A minibinder against a phage protein from Erwinia tracheiphila

A tryptophan, with its broad indole ring, was the most distinctive residue of the site on the target, a phage protein from Erwinia tracheiphila. It lay on a helix beside strands bearing methionine, leucine and glutamate. The binder was a helical protein of 89 residues. All structures and changes in binding described here were computed, not measured.

Target sequence: MPAKLLMKEILQVTPDSKAELVIWEVDPAVKTSNHKYKYRLAYIVSNTCVVRYDNEAGKGDHKHIGDTEVKTIFTTVQQLLKDFWTDVKIFQR

Starting binder: MKGLIRSLLNLDGSSPESIASKLVSAVAFLAELDEEEAESFRREFKRSLRESGRTEEEIRRIKDLLEALAEDWSPEQKEFVRSVFRDYR

The predicted pose of the binder on its target:
Amino acid sequence: MPAKLLMKEILQVTPDSKAELVIWEVDPAVKTSNHKYKYRLAYIVSNTCVVRYDNEAGKGDHKHIGDTEVKTIFTTVQQLLKDFWTDVKIFQR
Amino acid sequence: MKGLIRSLLNLDGSSPESIASKLVSAVAFLAELDEEEAESFRREFKRSLRESGRTEEEIRRIKDLLEALAEDWSPEQKEFVRSVFRDYR
């Protein structure tokens, strides 16, 4: 019934950017997902969220890259985090 | 990305939950490091953990949190994390 917090961290990436990572294990699963996790991963540059991965209510697994919203396919927490950091690295350029 | 590595290695004042989160993040980031860099990170993380003065109860809490997130880890990733705690007493 209650969500179980598995990850909650804020990581400084550069002096003017940070990553905020939150992952819950939920039972029952989020309605639009066939996995047991609820998450929000955000990369924020000078108060603007430029990369976000989430599966919040009703939208399923998706990401926002700047102004573009794209559906994603969830496999594992590890792959989710790896994909997130890949997108962050691209923005670092 | 040097700033990220430094954030992941800074365990001073971190809660067991934060330490576990940092290690999980590091595992996800390891693919961006060559073998030498990954080994250096492991050594530094282990040293930072030892220097942070954690009790056995805190270490157990960290391990429990990691187990909840590790079910999809490869044997190599699991061994990487286990090596961080192997000599911790």
């Amino acid at each position: 019934m209650p969500a179980k917090l598995l990850m909650k961290e804020i990581l400084q990436v550069t002096p003017d950017s940070k990553a905020e990572l939150v992952i819950w294990e939920v039972d029952p699963a989020v309605k639009t997902s066939n996995h047991k996790y609820k998450y929000r991963l955000a990369y924020i540059v000078s108060n603007t969220c430029v990369v976000r991965y989430d599966n919040e209510a009703g939208k399923g697994d998706h990401k926002h890259i700047g102004d573009t919203e794209v559906k994603t396919i969830f496999t594992t927490v590890q792959q989710l985090l790896k994909d997130f950091w890949t997108d962050v690295k691209i923005f670092q350029r | 990305m040097k700033g990220l590595i430094r954030s992941l290695l800074n365990l001073d004042g971190s809660s067991p939950e934060s330490i576990a989160s940092k290690l999980v993040s590091a595992v996800a980031f390891l693919a961006e490091l060559d073998e030498e860099e990954a080994e250096s990170f492991r050594r530094e993380f282990k040293r930072s953990l030892r220097e942070s003065g954690r009790t056995e109860e805190e270490i157990r809490r960290i391990k429990d949190l990691l187990e909840a997130l590790a079910e999809d880890w490869s044997p190599e990733q699991k061994e990487f994390v286990r090596s961080v705690f192997r000599d911790y007493r």

Each mutant was made by substitution in the best binder so far, called the baseline.

The L69H mutant altered a leucine in the binder's fourth helix that rested against target Leu6 and Val77. It was predicted to bind more strongly than the starting design and became the baseline. His69 stayed against Leu6 and hydrogen-bonded to its backbone, which a leucine side chain cannot do and which may explain the gain.

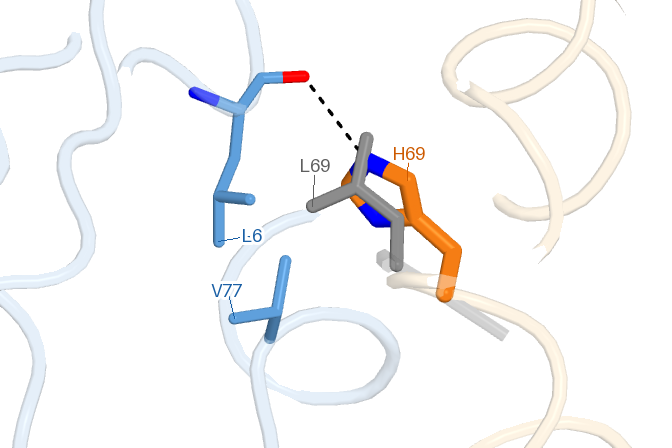
L69H beside target Leu6 and Val77, with the old side chain gray, the new one orange and target residues blue. Throughout, dashed lines are the polar contacts of just the one model drawn; some don't hold up in repeat predictions, and the text doesn't count them.

In G3Y+V27I+E32H, the original Gly3 grazed target Gln12 and Val13, the backbone of Val27 bonded to target Gln78, and Glu32 formed a salt bridge with target Lys89. The mutant was expected to bind more avidly than the baseline and was carried forward. Tyr3 lay against target Thr14 and Pro15, while His32 met target Trp85, Thr86 and Lys89, with hydrogen bonds to the latter two. Ile27 only brushed Gln78. The broader coverage probably helped, though no substitution was tested alone.

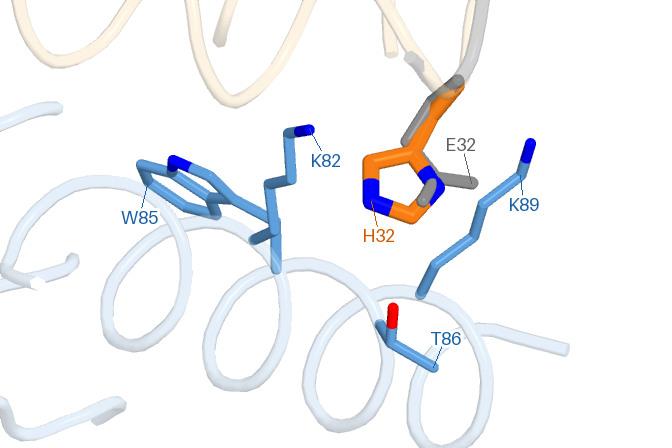
E32H with target Lys82, Trp85, Thr86 and Lys89.

A28G removed a methyl group in the binder's second helix that touched target Leu81. Per the model, it probably impaired recognition, and severely. Gly28 merely skimmed the target helix. Glycine likely left a hollow in the interface, and its flexibility may also have loosened the binder's helix.

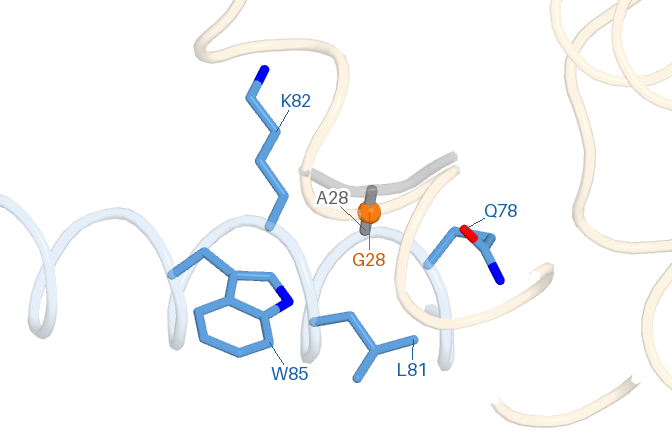
A28G with target Gln78, Leu81, Lys82 and Trp85.

K22R+A28G+F29Y changed Lys22, which lay on target Glu9 and Leu11, Ala28 on target Leu81, and Phe29 on target Trp85. This mutant was a far weaker predicted binder than the baseline. Arg22 and Tyr29 kept their predecessors' partners, but Gly28 lost Leu81. The glycine, already harmful alone, was the likeliest cause.

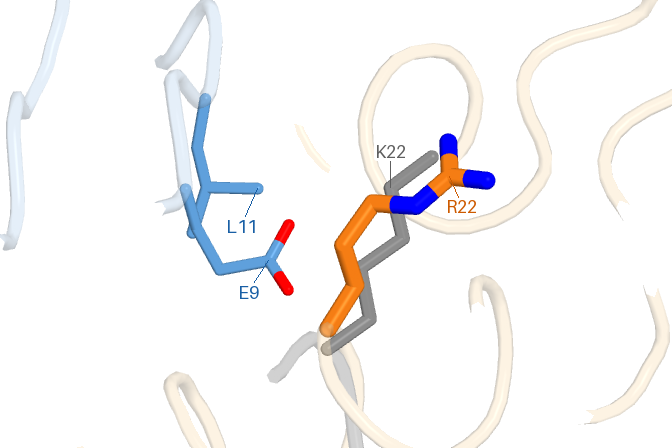
K22R beside target Glu9 and Leu11.

In S21G+E35P+W73F, Ser21 had touched target Glu9 and bonded to the backbone of target Lys8, Glu35 had no lasting partner, and the loop residue Trp73 had bonded to target Gln78. The change hurt predicted binding. Gly21 scarcely reached the target, Pro35 stayed clear of it, and Phe73 met Gln78 without a hydrogen bond. Lost contact or reduced helix stability could have been responsible.

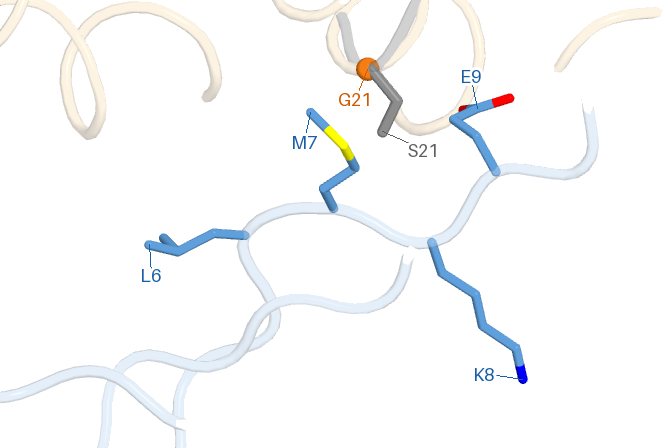
S21G near target Met7, Lys8 and Glu9.

S25I replaced a serine in the second helix that hardly reached target Met7, Leu11, Leu21 and Trp85. For computed binding it was beneficial, and it entered the baseline. Ile25 settled against all of these and target Glu9. A branched hydrocarbon apparently filled a hydrophobic pocket that the small, polar serine had left open, outweighing hydrogen bonds lost at binder Ser21 and His69.

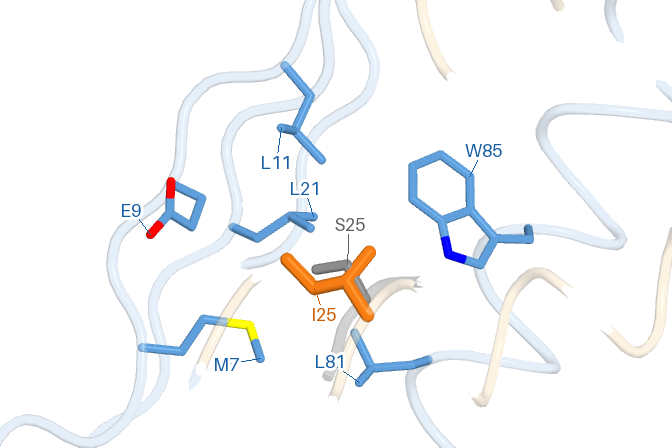
S25I among target Met7, Leu11, Leu21 and Trp85.

The M1Y+I25W+F29W mutant altered that isoleucine, along with Met1 on target Lys89 and Phe29 on target Trp85. It was modelled as much the weaker binder. Trp25 reached target Leu81 and Phe84 but gave up Met7 and Glu9. All the new rings pressed on Trp85, suggesting crowding.

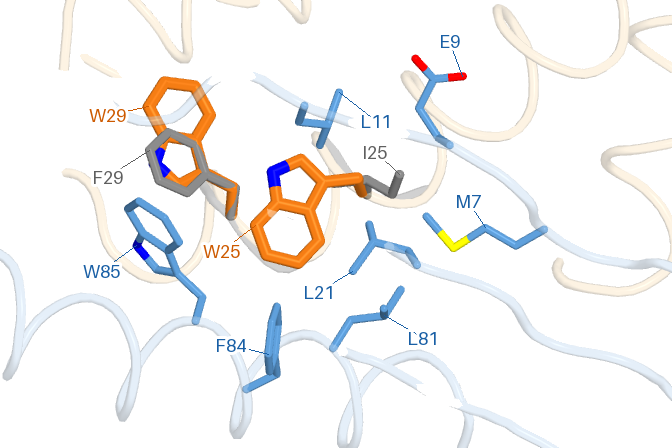
I25W+F29W with target Leu11, Leu81, Phe84 and Trp85.

V24L lengthened a second-helix side chain that leaned on target Met7. The mutant was expected to bind about as avidly as the baseline and was not kept. Leu24 retained Met7 and its backbone bonded to target Gln78, but the extra carbon seemed to offer little.

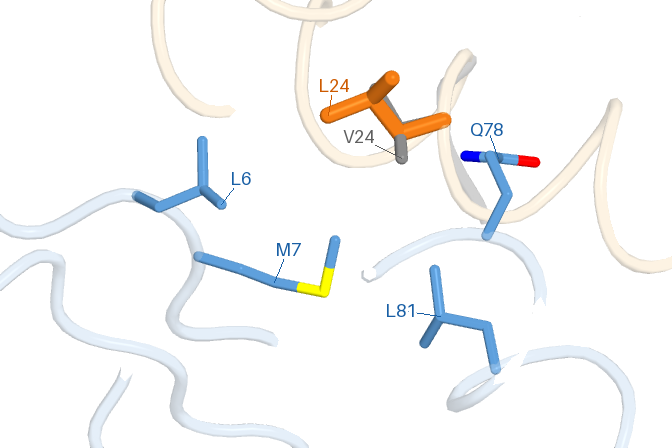
V24L near target Met7, Gln78 and Leu81.

S21I+I27M+D72M replaced Ser21, then touching target Met7 and Glu9 and bonded to the backbone of target Leu6, along with Ile27 on target Gln78 and Asp72 on target Thr76. The model indicated greatly impaired recognition. Ile21 kept the packing without the hydrogen bond, both methionines made only glancing contact, and binder Val24 lost Met7. Several small losses may have added up.

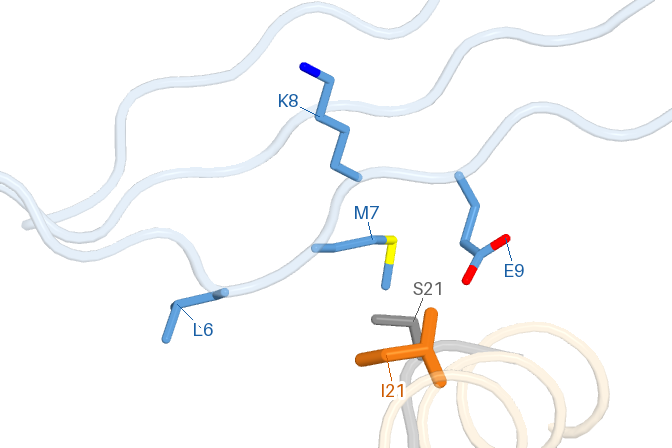
S21I beside target Leu6, Met7 and Glu9.

V24S+I27H+D72Y changed residues that rested on target Met7, Gln78 and Thr76, respectively. The mutant was computed to be a far weaker binder than the baseline. His27 bonded to Gln78 and Tyr72 found target Leu6 and Val77, but Ser24 nearly lost Met7. The new contacts perhaps could not repay the loss of valine's nonpolar packing.

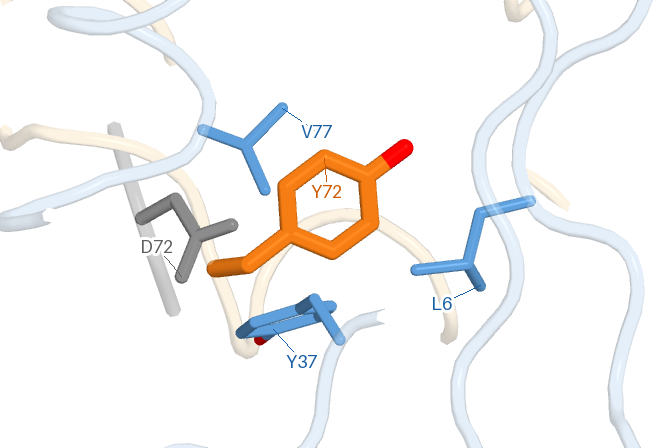
D72Y with target Leu6, Tyr37 and Val77, the old binder laid onto the new pose.

In L8N+I25L+F29W, Leu8 of the first helix had touched target Leu11, Ile25 had occupied the pocket, and Phe29 had met target Trp85. The change hurt modelled binding. Leu25 traded target Glu9 for Leu81, and Trp29 extended to Leu11. Asn8 bonded to the backbone of target Gln12, but binder Leu4 and Ser7 lost their bonds there, possibly a poor exchange.

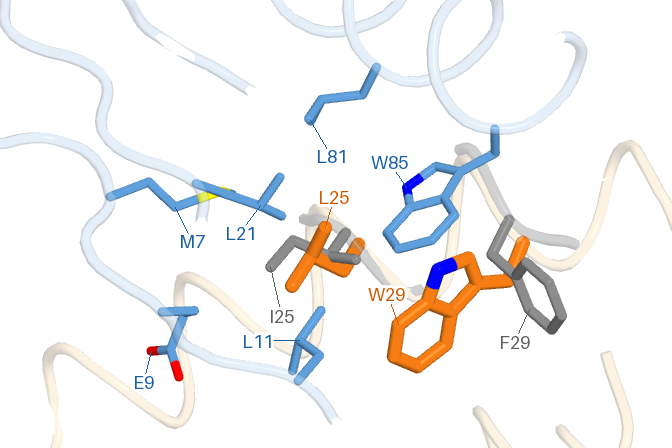
I25L+F29W with target Met7, Leu11, Leu81 and Trp85.

S21A+F29Y+W73F altered Ser21, bonded to the backbone of target Leu6, Phe29 on target Trp85, and Trp73, bonded to target Gln78. The combination was predicted to be beneficial and became the baseline. Ala21 lay on target Met7 and Glu9, Tyr29 on Trp85 and Phe73 on Gln78. Both hydrogen bonds were gone, so the contacts did not explain the gain, although alanine's preference for helices may have contributed.

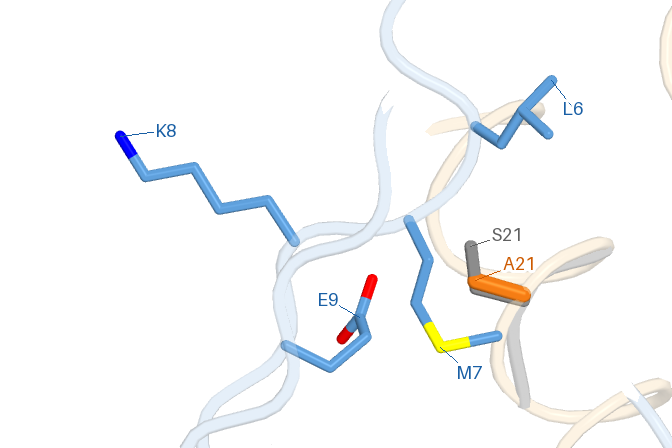
S21A beside target Leu6, Met7 and Glu9.

The V24L mutant was built again from this baseline, where Val24 touched target Met7 and its backbone bonded to target Gln78. This time it was the weaker binder in the prediction. Leu24 preserved both interactions, leaving no evident reason for the decline.

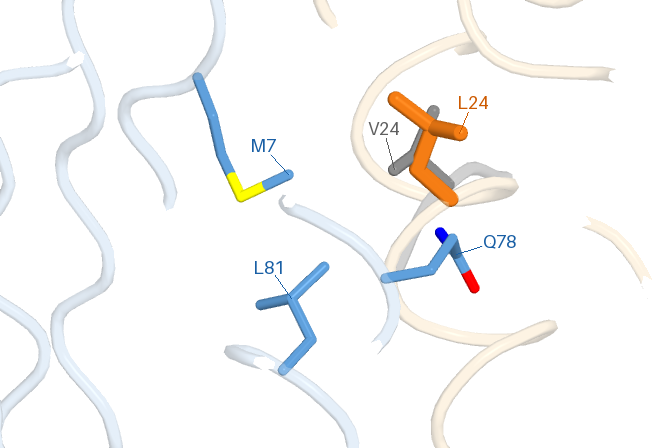
V24L with target Met7, Gln78 and Leu81.

N10R+A28G+E67A changed Asn10 and Glu67, neither in regular contact with the target, and Ala28, which sat on target Leu81. The mutant was expected to bind far less avidly than the baseline. Arg10 and Ala67 found no partners, while Gly28 kept a backbone bond to target Gln78 but lost Leu81, again implicating the missing methyl group.

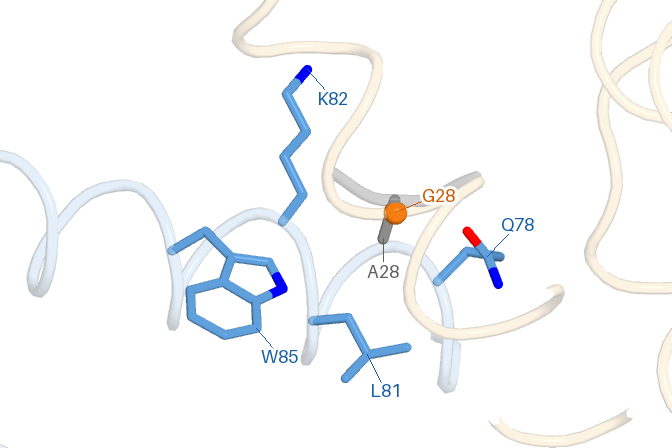
A28G facing target Gln78, Leu81 and Trp85.

In S18Y+A21W+Q77A, Ser18 had bonded to target Glu9, Ala21 had touched target Met7 and Glu9, and binder Gln77 had grazed target Gln78. Per the model, recognition was probably much impaired. Tyr18 added a bond to the backbone of target Lys8, Trp21 spread over target Leu6, Met7 and Val77, and Ala77 lost touch. Binder Val24 and Ile25 both shed contacts, as though the bulky rings had propped the helix away.

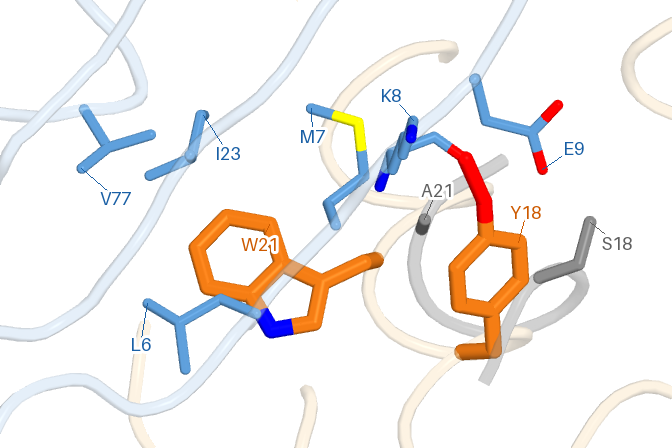
S18Y+A21W with target Leu6, Met7, Lys8, Glu9 and Val77.

V24I+A68V+D72H replaced Val24 on target Met7, Ala68 at the fringe of target Leu6, and Asp72, which touched target Thr76 and Gln78 and bonded to the backbone of target Val77. The change hurt computed binding. Ile24 kept valine's contacts, Val68 had none that lasted, and His72 retained only Thr76. Aspartate suits the exposed backbone amides at the start of a helix, so its removal may have mattered.

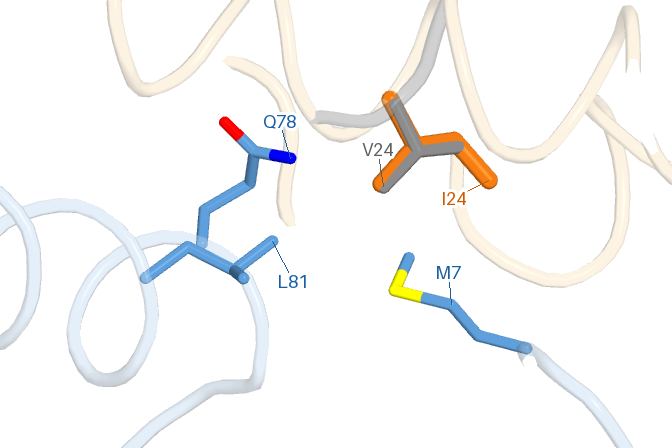
V24I near target Met7, Gln78 and Leu81.

I25V+I27K+A28G altered Ile25 in the pocket, Ile27 on target Gln78 and Ala28 on target Leu81. It hurt predicted binding badly. Lys27 still met Gln78, but Val25 no longer reached target Glu9 or Leu21, and Gly28 lost Leu81. A less well filled pocket may have compounded the cost of glycine.

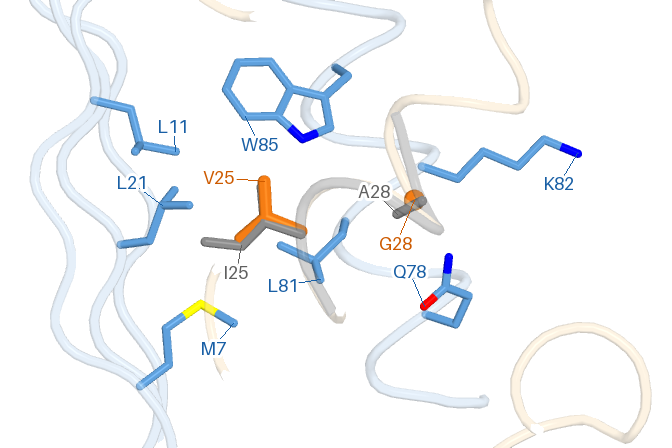
I25V+A28G with target Met7, Leu11, Leu21, Leu81 and Trp85.

M1H+A28L+Y29V changed residues lying against target Val13, Leu81 and Trp85, respectively. For modelled binding it was strongly detrimental. His1 and Val29 made no lasting contact. Leu28 touched target Gln78 and Leu81, while binder Val24 and Ile27 lost Gln78. Leucine may have been too large here, though its effect could not be separated from the loss of the neighbouring ring.

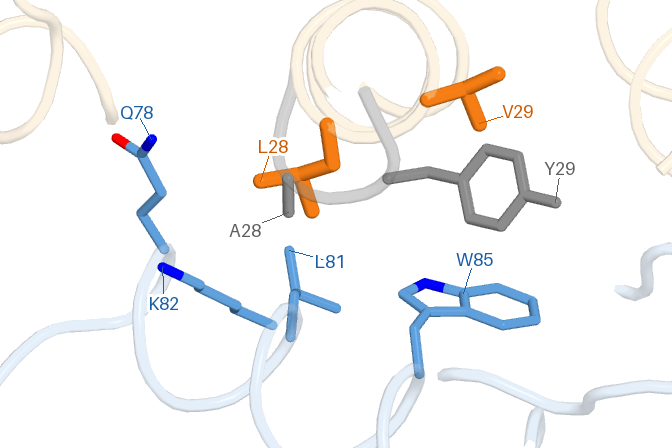
A28L+Y29V with target Gln78, Leu81, Lys82 and Trp85.

The Y29D mutant replaced only the ring that rested on target Trp85. It was predicted to be by far the weaker binder. Asp29 formed a hydrogen bond with Trp85 and a salt bridge with target Lys89, but the binder shifted and its Val24 left target Met7 and Gln78. The polar pairings apparently could not replace aromatic packing against the indole.

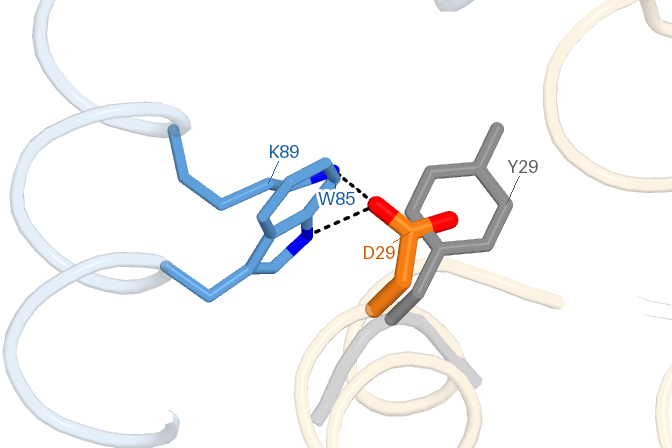
Y29D with target Trp85 and Lys89, the old binder laid onto the new pose.

The best design overall carried G3Y+S21A+S25I+V27I+F29Y+E32H+L69H+W73F. It was predicted to bind far better than the start, and its interface was modelled with confidence.

Final binder: MKYLIRSLLNLDGSSPESIAAKLVIAIAYLAHLDEEEAESFRREFKRSLRESGRTEEEIRRIKDLLEAHAEDFSPEQKEFVRSVFRDYR

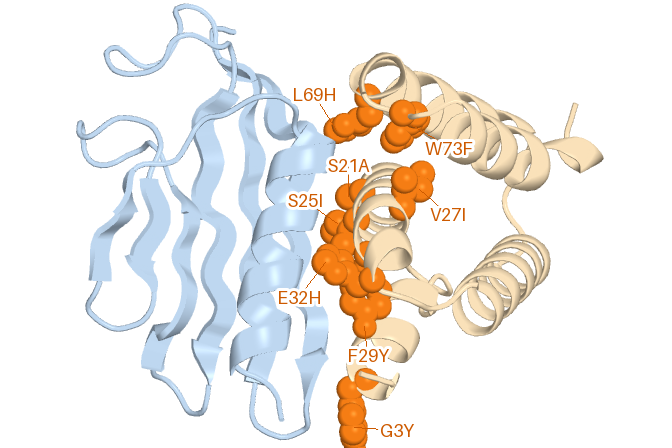
The final complex, with the target pale blue, the binder pale orange and side chains that differ from the start as orange spheres.

The predictions favored a binder whose second helix laid closely fitted, largely nonpolar side chains between the target's strands and helix. Single substitutions supported isoleucine at position 25, in the pocket of target Met7, Leu11, Leu21 and Trp85; alanine at 28, against target Leu81; an aromatic ring at 29, against Trp85; and, less firmly, valine at 24, against Met7. Binder Tyr3, Ala21, Ile27, His32 and Phe73 were favored only within combinations, and His69, helpful when introduced, had no steady contact in the final complex. At the margins, binder Leu4 and Ser7 held the backbone of target Gln12, and binder Asp72 that of target Val77.

The predictions disfavored glycine at binder position 28 and aspartate at 29 most clearly. Combinations that put bulky residues at 21 or 28, tryptophan at 25 or 29, or another residue in place of Asp72 also fared poorly. New hydrogen bonds did not rescue predicted binding when the central hydrophobic fit was lost.